Student: The target is a helix-turn-helix protein from Williamsia limnetica.

Target sequence: MRGFDREALTAARERKQWSPARLAREAQIGLSTIRSWEAGTRAPEPDNLAKVAGVLGVSMDALISPRPGGPTLADRRILVGLTQPQLGLRTGLSTTSIGALERAEIRLTEERARRIAEALQLTVAEVNDAYRAARQRADDVP

Starting binder: SDAKDRIAADFFDSVESAIASGKSGEELLDLFEKKYADRVREVLRNPSLVSAEEIAAFQKRADALFPRIVRLQQ

Predicted complex (target, then binder):
């Protein structure tokens, strides 16, 4: 995932005086997985990172660097701790539709915006802003 | 088991019938999303009805139809 801050993860774990092995047990995540995240060789999935944030008592905001220019829909989903299939189940949209919306490849209709807003606990305006942020980035890529 | 089979069959039959009848554009995408949402709502209302594997298989099979639907919007 984009924006994962491995050093913030290590700092939060060390503030609790937990070993990586202790964190792995408390979050029910493999030890090699925790070590790979802190080493920077693998990035977490949002749902697994949310489990880790929960047992460390920190918000997802503490473990994810802000995107310059504001968050996209993908950033908003990640901050809630959901994978694309999980957001699909919450919204009644297919996983491919979620991905296409996050890349601004299909229109964000009023109905799709309302479903996403409810699932992410955002306003429709915030969902529209996040969609436009992804659309603007796609237009700016050379 | 009969209820979950019927709901999944209704989704795929409805979407395939709409494609076969020449439905396209927003109407086809709206049907797909409505029927997909109906299936998801039933799964969430009755979580013991389907396994996690069955949910994932439904999502994957429905996702395989999506490229056809997007092409037909053109």
């Amino acid at each position: 995932m984009r924006g994962f801050d491995r050093e913030a993860l290590t700092a939060a774990r060390e503030r609790k005086q937990w070993s990586p092995a202790r964190l792995a047990r408390e979050a029910q995540i493999g030890l090699s997985t925790i070590r790979s995240w802190e080493a920077g060789t693998r990035a977490p999935e949002p749902d697994n990172l949310a489990k880790v944030a929960g047992v460390l008592g920190v918000s997802m905001d503490a473990l994810i660097s802000p995107r310059p220019g504001g968050p996209t829909l993908a950033d908003r989903r990640i901050l809630v701790g959901l994978t694309q299939p999980q957001l699909g189940l919450r919204t009644g949209l297919s996983t491919t539709s979620i991905g296409a919306l996050e890349r601004a490849e299909i229109r964000l209709t009023e109905e799709r915006a309302r479903r996403i807003a409810e699932a992410l606990q955002l306003t429709v305006a915030e969902v529209n802003d996040a969609y436009r942020a992804a659309r603007q980035r796609a237009d700016d890529v050379p | 088991s009969d209820a979950k089979d019927r709901i999944a069959a209704d989704f795929f039959d409805s979407v395939e019938s709409a494609i076969a009848s020449g439905k396209s554009g927003e109407e086809l995408l709206d049907l797909f999303e409505k029927k997909y949402a109906d299936r998801v709502r039933e799964v969430l209302r009755n979580p013991s009805l389907v396994s996690a594997e069955e949910i994932a298989a439904f999502q994957k099979r429905a996702d395989a139809l999506f490229p056809r639907i997007v092409r037909l919007q053109q």

Tutor: All structures and binding outcomes here are computer predictions, not measurements.

Student: What happens when the binder changes glutamate 26 to glutamine, phenylalanine 32 to tyrosine and tyrosine 36 to phenylalanine?

Tutor: It ranks lower than the parent, the best design so far, and has no reliable placement on the target. In the parent's second helix, Tyr36 lies against target Gly92, Leu93 and Ser94, Phe32 meets Ser94 too, and Glu26 has no steady contact. Moving a hydroxyl between the rings may disturb the fit to this target loop, but no substitution is isolated.

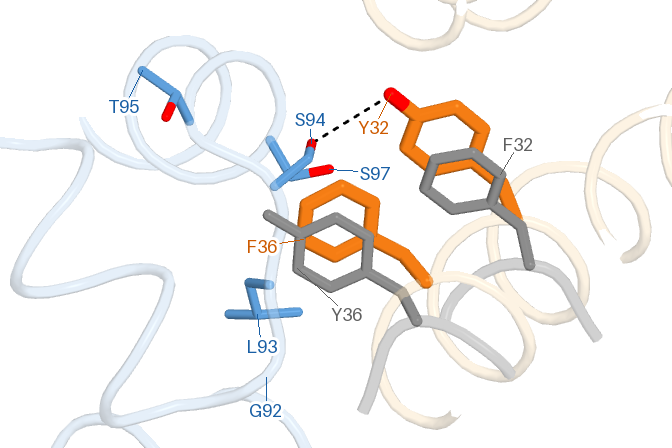
Tyrosine 36 to phenylalanine and phenylalanine 32 to tyrosine near target Gly92 to Ser94, with old side chains gray, new ones orange and target residues blue. Each close-up shows one of several predicted models, with close polar atoms joined by dashes; the text counts only contacts that most of the models share.

Student: What about alanine 37 to glutamine with aspartate 63 to asparagine?

Tutor: That pair comes out behind in the prediction. Binder Ala37 sits against target Gly92, while Asp63, in the third helix, hydrogen-bonds to the backbone of target Thr95 and Thr96 and to the Thr96 side chain. Added bulk or lost charge could matter, though the new contacts are uncertain.

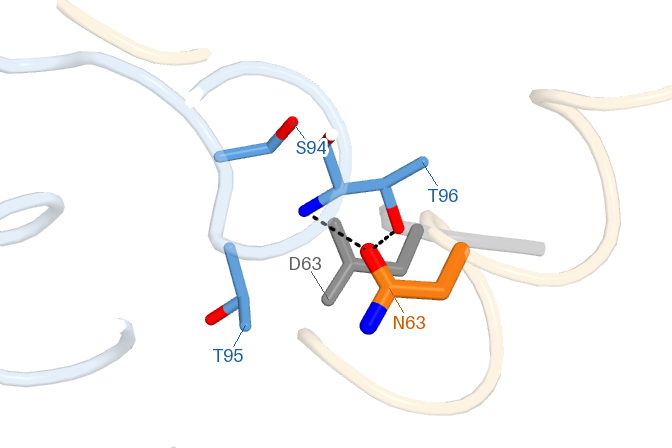
Aspartate 63 to asparagine, beside target Ser94, Thr95 and Thr96.

Student: And alanine 37 to proline alone?

Tutor: The calculation disfavors it and finds no dependable arrangement. Proline lacks the backbone hydrogen a helix needs, so it probably distorts the stretch facing target Gly92.

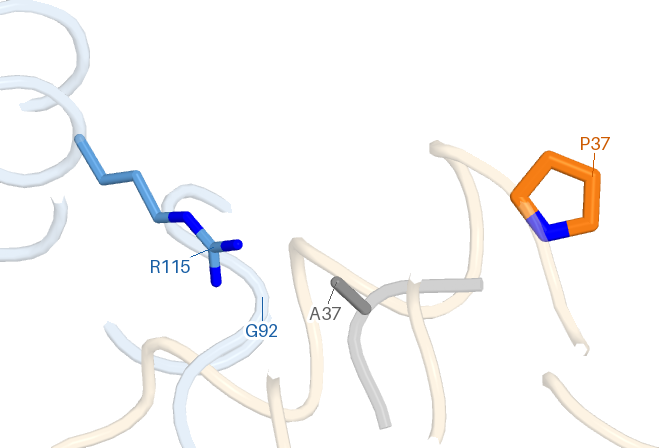
Alanine 37 to proline, overlaid on the parent's pose near target Gly92 and Arg115.

Student: Suppose a step combines alanine 8 to serine, tyrosine 36 to phenylalanine, alanine 37 to serine and leucine 44 to isoleucine.

Tutor: It ranks lower, with its position unresolved. In the parent, Ala8 has no steady contact and Leu44 only grazes target Leu89. That makes the two substitutions facing the target's Gly92 loop the likelier causes.

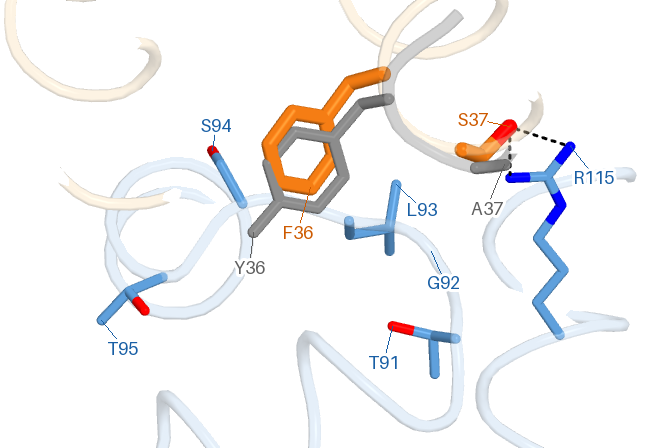
Tyrosine 36 to phenylalanine and alanine 37 to serine, along target Thr91 to Thr95.

Student: How do aspartate 2 to glutamate and proline 67 to aspartate fare?

Tutor: They come out ahead in the prediction and make the new parent. Binder position 2 has no steady contact either way. Asp67 brushes target Thr96, where Pro67 had no lasting contact, and binder Phe32 loosens from target Ser94. These contacts explain little, but removing proline may steady the third helix.

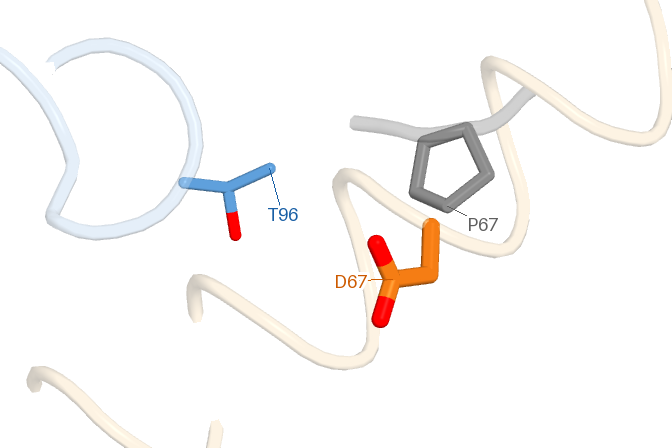
Proline 67 to aspartate, beside target Thr96.

Student: From there, what of tyrosine 36 to glutamine and aspartate 63 to alanine?

Tutor: The modelled interaction gets far weaker, and no clear complex emerges. The binder gives up both the ring covering the target loop and the carboxylate bonding to target Thr95 and Thr96. Either loss might be enough.

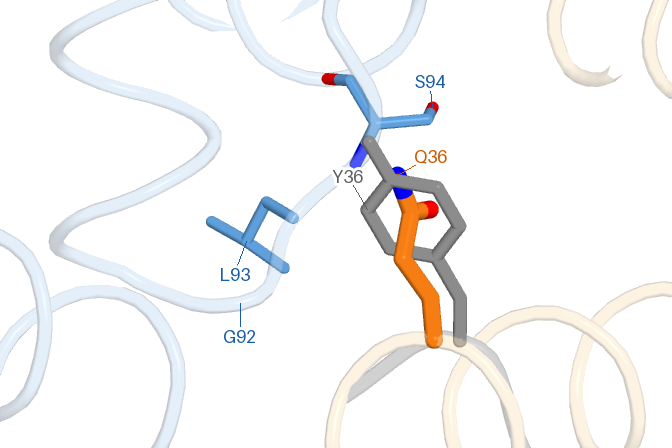
Tyrosine 36 to glutamine, overlaid on the parent's pose at target Gly92, Leu93 and Ser94.

Student: Take glutamate 33 to alanine, alanine 37 to threonine, isoleucine 55 to leucine and aspartate 67 to serine.

Tutor: That ranks far lower, without a trustworthy placement. The parent's Glu33 rests on target Leu93 and forms a salt bridge with target Arg112, which alanine cannot do. Reshaping binder Ile55 against target Leu89 may also cost something, as may the other substitutions.

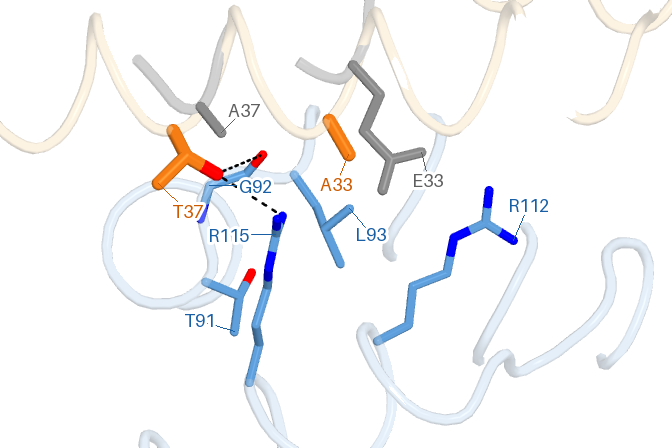
Glutamate 33 to alanine and alanine 37 to threonine, near target Gly92, Leu93 and Arg112.

Student: What does glutamine 59 to tyrosine do?

Tutor: It is strongly disfavored by the calculation. Binder Gln59 hydrogen-bonds to the backbone of target Pro85 and lies against Pro85 and Leu89. The variant's geometry is uncertain, but a rigid ring probably cannot reproduce that bond in the space a slender amide occupies.

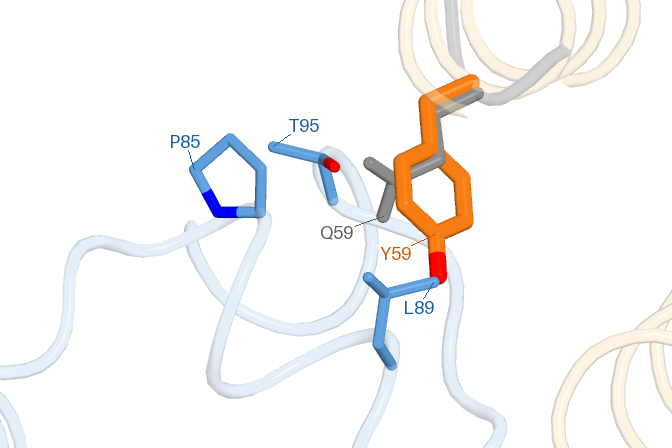
Glutamine 59 to tyrosine, overlaid on the parent's pose near target Pro85 and Leu89.

Student: And glutamate 33 to leucine with aspartate 63 to arginine?

Tutor: They fall far behind in the prediction, with no settled pose. Leucine cannot pair with target Arg112. Arginine brings bulk and positive charge toward target Thr95 and Thr96, at the start of a helix, where exposed backbone NH groups generally prefer a negative partner.

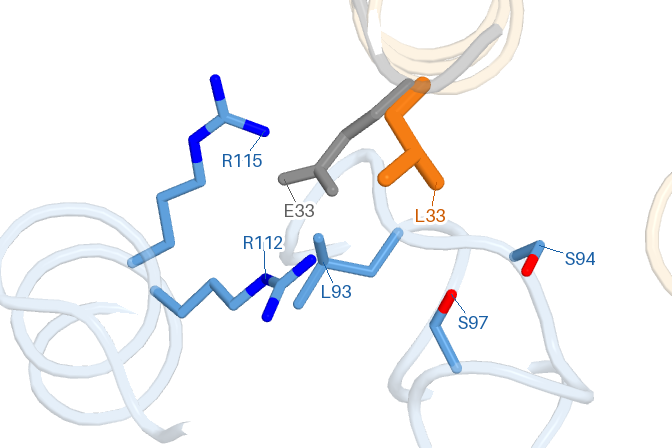
Glutamate 33 to leucine, overlaid on the parent's pose near target Leu93 and Arg112.

Student: How about alanine 37 to leucine, leucine 44 to isoleucine, isoleucine 55 to leucine and aspartate 63 to glutamate?

Tutor: This step ranks far lower, and its contacts cannot be read reliably. Larger side chains could crowd target Gly92 and Thr95, while altered branching could upset the fit around target Leu89.

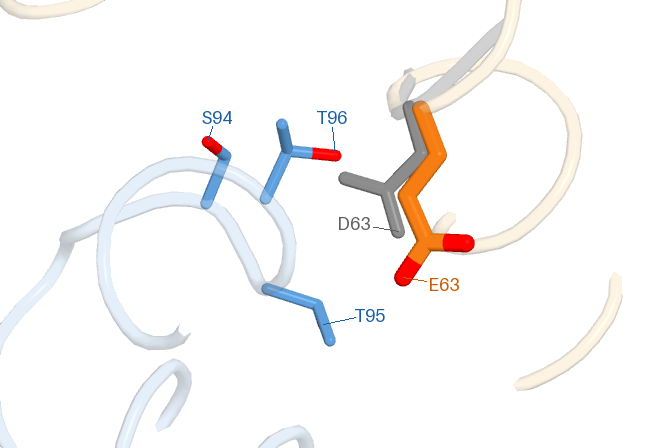
Aspartate 63 to glutamate, overlaid on the parent's pose at target Ser94 to Thr96.

Student: What follows from glutamate 33 to aspartate and glutamine 59 to serine?

Tutor: A much weaker modelled interaction, with no convincing pose. Both side chains shorten. Aspartate keeps the charge that suits target Arg112, whereas serine may be too short to reach the backbone of target Pro85.

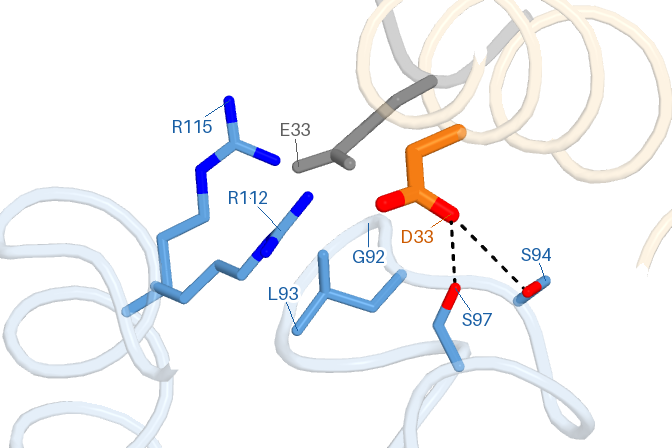
Glutamate 33 to aspartate, near target Leu93, Ser97 and Arg112.

Student: Consider phenylalanine 32 to asparagine, isoleucine 55 to valine, glutamine 59 to glutamate and aspartate 67 to serine.

Tutor: The calculation heavily disfavors them and leaves the placement in doubt. Glutamate has glutamine's shape but cannot ordinarily donate a hydrogen bond to the carbonyl of target Pro85, and valine offers target Leu89 less surface. Neither explanation is tested separately.

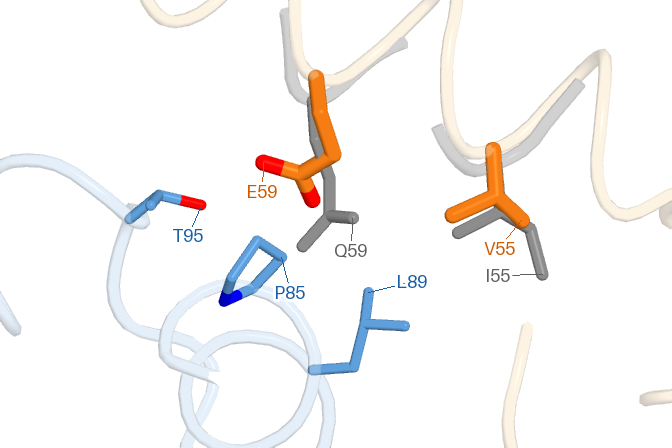
Glutamine 59 to glutamate and isoleucine 55 to valine, overlaid on the parent's pose near target Pro85 and Leu89.

Student: What about leucine 29 to tryptophan, glutamate 33 to aspartate and arginine 39 to alanine?

Tutor: The ranking is about level, so the parent stays. Binder Asp33 keeps the salt bridge to target Arg112 but loses the packing on Leu93. Binder positions 29 and 39 have no steady contact before or after. New packing of binder Asp63 on target Thr96, and binder Phe66 on target Ser97, may compensate.

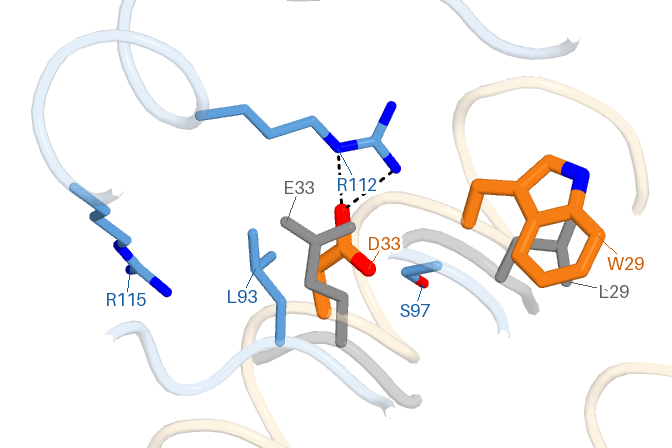
Glutamate 33 to aspartate and leucine 29 to tryptophan, near target Leu93, Ser97 and Arg112.

Student: And aspartate 63 to glutamate by itself?

Tutor: It comes out far behind in the prediction, lacking a reliable pose. The charge is unchanged, so the hydrogen bonds to target Thr95 and Thr96 seem to depend on aspartate's shorter reach.

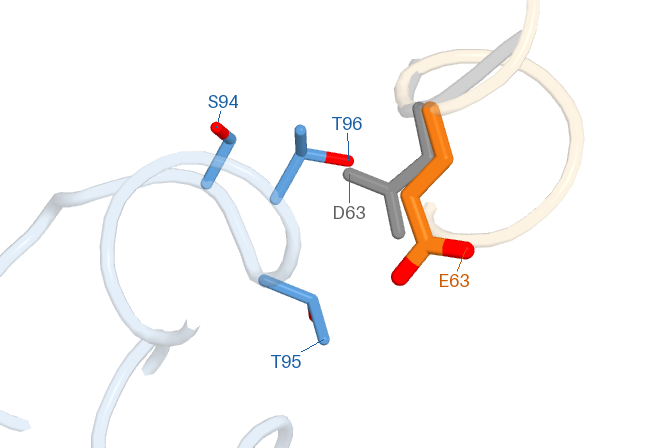
Aspartate 63 to glutamate, overlaid on the parent's pose beside target Thr95 and Thr96.

Student: How do leucine 29 to tryptophan, phenylalanine 32 to alanine and glutamate 33 to aspartate do together?

Tutor: They rank higher, and all carry forward. Binder Trp29 now lies against target Ala100 and Ile106 and hydrogen-bonds to Ser97. Binder Asp33 trades packing on target Leu93 for a bond to Ser97, keeping its bridge to Arg112. Ala32 gives up a faint contact with target Ser94, but may make room for tryptophan to settle.

Elsewhere, binder Glu26 and Asp30 gain salt bridges to target Arg107 and Arg112, respectively. Binder Asp63 adds a bond to target Thr95, while binder Val40 leaves target Leu89.

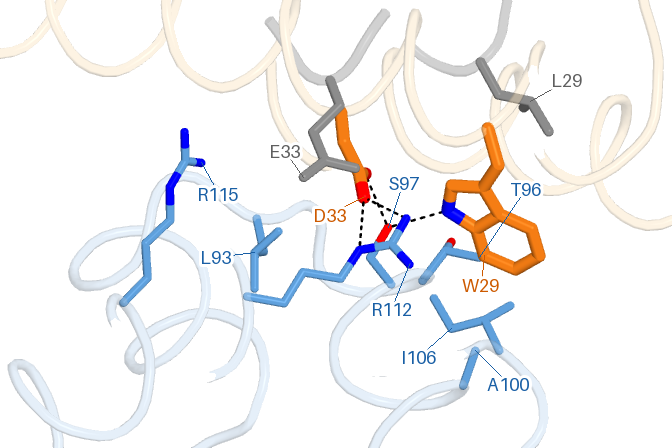
Glutamate 33 to aspartate and leucine 29 to tryptophan, near target Ser97, Ala100, Ile106 and Arg112.

Student: What of valine 40 to methionine and glutamine 59 to asparagine?

Tutor: The modelled interaction gets much weaker. Binder Val40 rested on target Gly92, whereas Met40 only skims Leu89. Binder Asn59 loses both target Pro85 and Leu89, plausibly for lack of reach. Although binder Leu44 gains packing on Leu89, Ile55 loses it, and Asp63 loses its bonds to target Thr95.

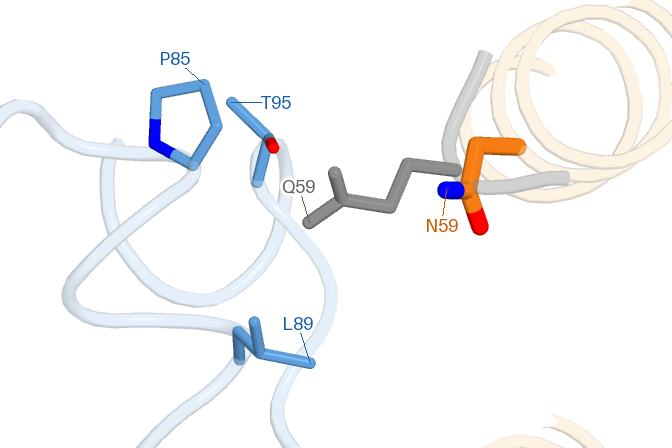
Glutamine 59 to asparagine, near target Pro85, Leu89 and Thr95.

Student: And arginine 39 to alanine alone?

Tutor: It is favored by the calculation and joins the parent. Neither side chain has a steady target contact, so contacts don't explain the gain. This design differs from the earlier level-ranking variant only by having Ala32, which supports a small residue there alongside Trp29 and Asp33.

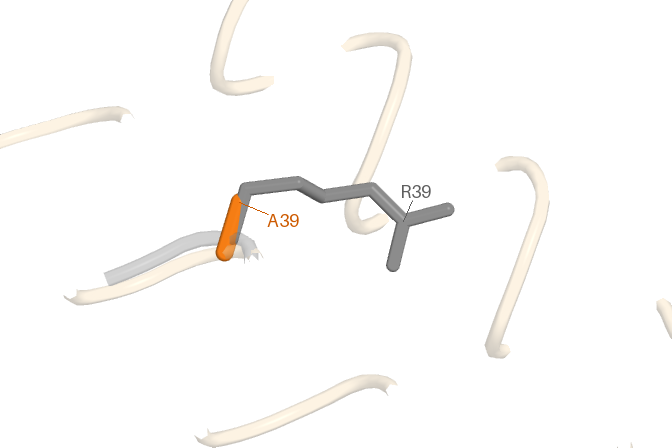
Arginine 39 to alanine, with no target residue near enough to draw.

Student: What happens with glycine 25 to isoleucine, lysine 34 to glutamate, leucine 44 to tyrosine and valine 70 to leucine?

Tutor: The set comes out ahead in the prediction and is kept. Binder Val70 only brushed target Thr96, while the longer Leu70 makes nonpolar contact with target Ala100. Tyr44 grazes target Leu89 as leucine did, and positions 25 and 34 still have no steady contact.

Binder Arg45 gains hydrogen bonds to the backbone of target Leu89 and Arg90, and binder Asp67 bonds to target Thr96. These gains may outweigh binder Glu26 losing its salt bridge and Trp29 losing target Ser97 and Ala100, but no single substitution can take the credit.

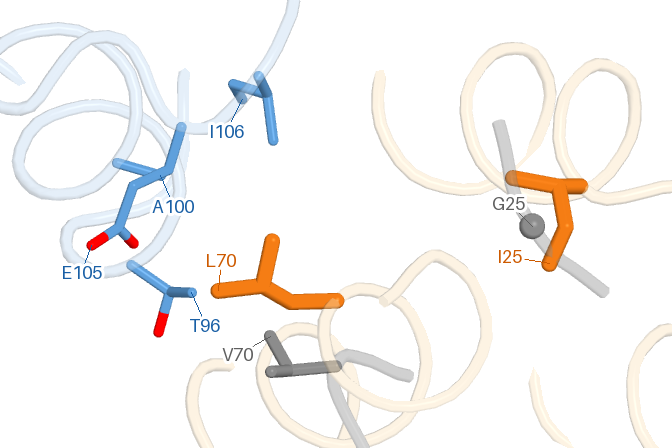
Valine 70 to leucine and glycine 25 to isoleucine, with target Thr96, Ala100, Glu105 and Ile106.

Student: How about aspartate 33 to tyrosine and aspartate 67 to glutamine?

Tutor: The pair ranks lower. Binder Tyr33 lies against target Leu93, Glu111 and Arg115 and hydrogen-bonds to Arg115, but the salt bridge to Arg112 is gone. Binder Gln67 keeps the bond to target Thr96 and adds packing. Both substitutions remove negative charge, which may matter more than the added surface.

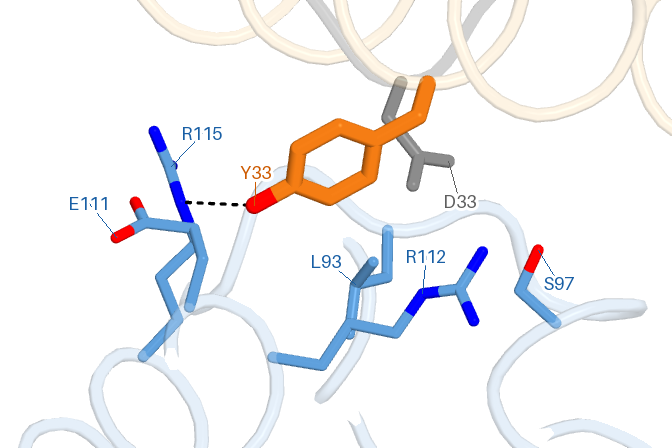
Aspartate 33 to tyrosine, near target Leu93, Glu111, Arg112 and Arg115.

Student: Which design is best overall?

Tutor: The current parent, which ranks far higher than the start in the prediction. It carries Glu2, Ile25, Trp29, Ala32, Asp33, Glu34, Ala39, Tyr44, Asp67 and Leu70, and its interface is modelled with confidence.

Final binder: SEAKDRIAADFFDSVESAIASGKSIEELWDLADEKYADAVREVYRNPSLVSAEEIAAFQKRADALFDRILRLQQ

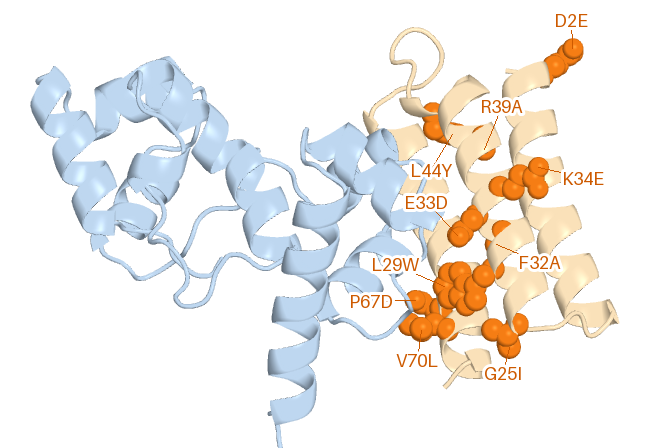
The final complex, with the target pale blue, the binder pale orange and side chains that differ from the start as orange spheres.

Student: So what does this target want from a binder?

Tutor: The predictions favor precisely sized polar side chains that meet its backbone: Asp63 at target Thr95 and Thr96, and Gln59 at target Pro85. They favor an acid at binder position 33 for target Arg112. Tyr36 and a small Ala37 cover the target's Gly92 loop, while nonpolar Val40 and Ile55 meet target Leu89 and Phe66 meets target Ser94 and Thr96.

In combination, they also favor Trp29 against target Ile106 with a small Ala32 nearby, Asp67 at target Thr96, and Leu70 at target Ala100. They most clearly disfavor lengthening Asp63, a ring at position 59 and proline at 37. Removing the acid at 33 or replacing Tyr36 also looks unfavorable, though that evidence comes only from combined substitutions.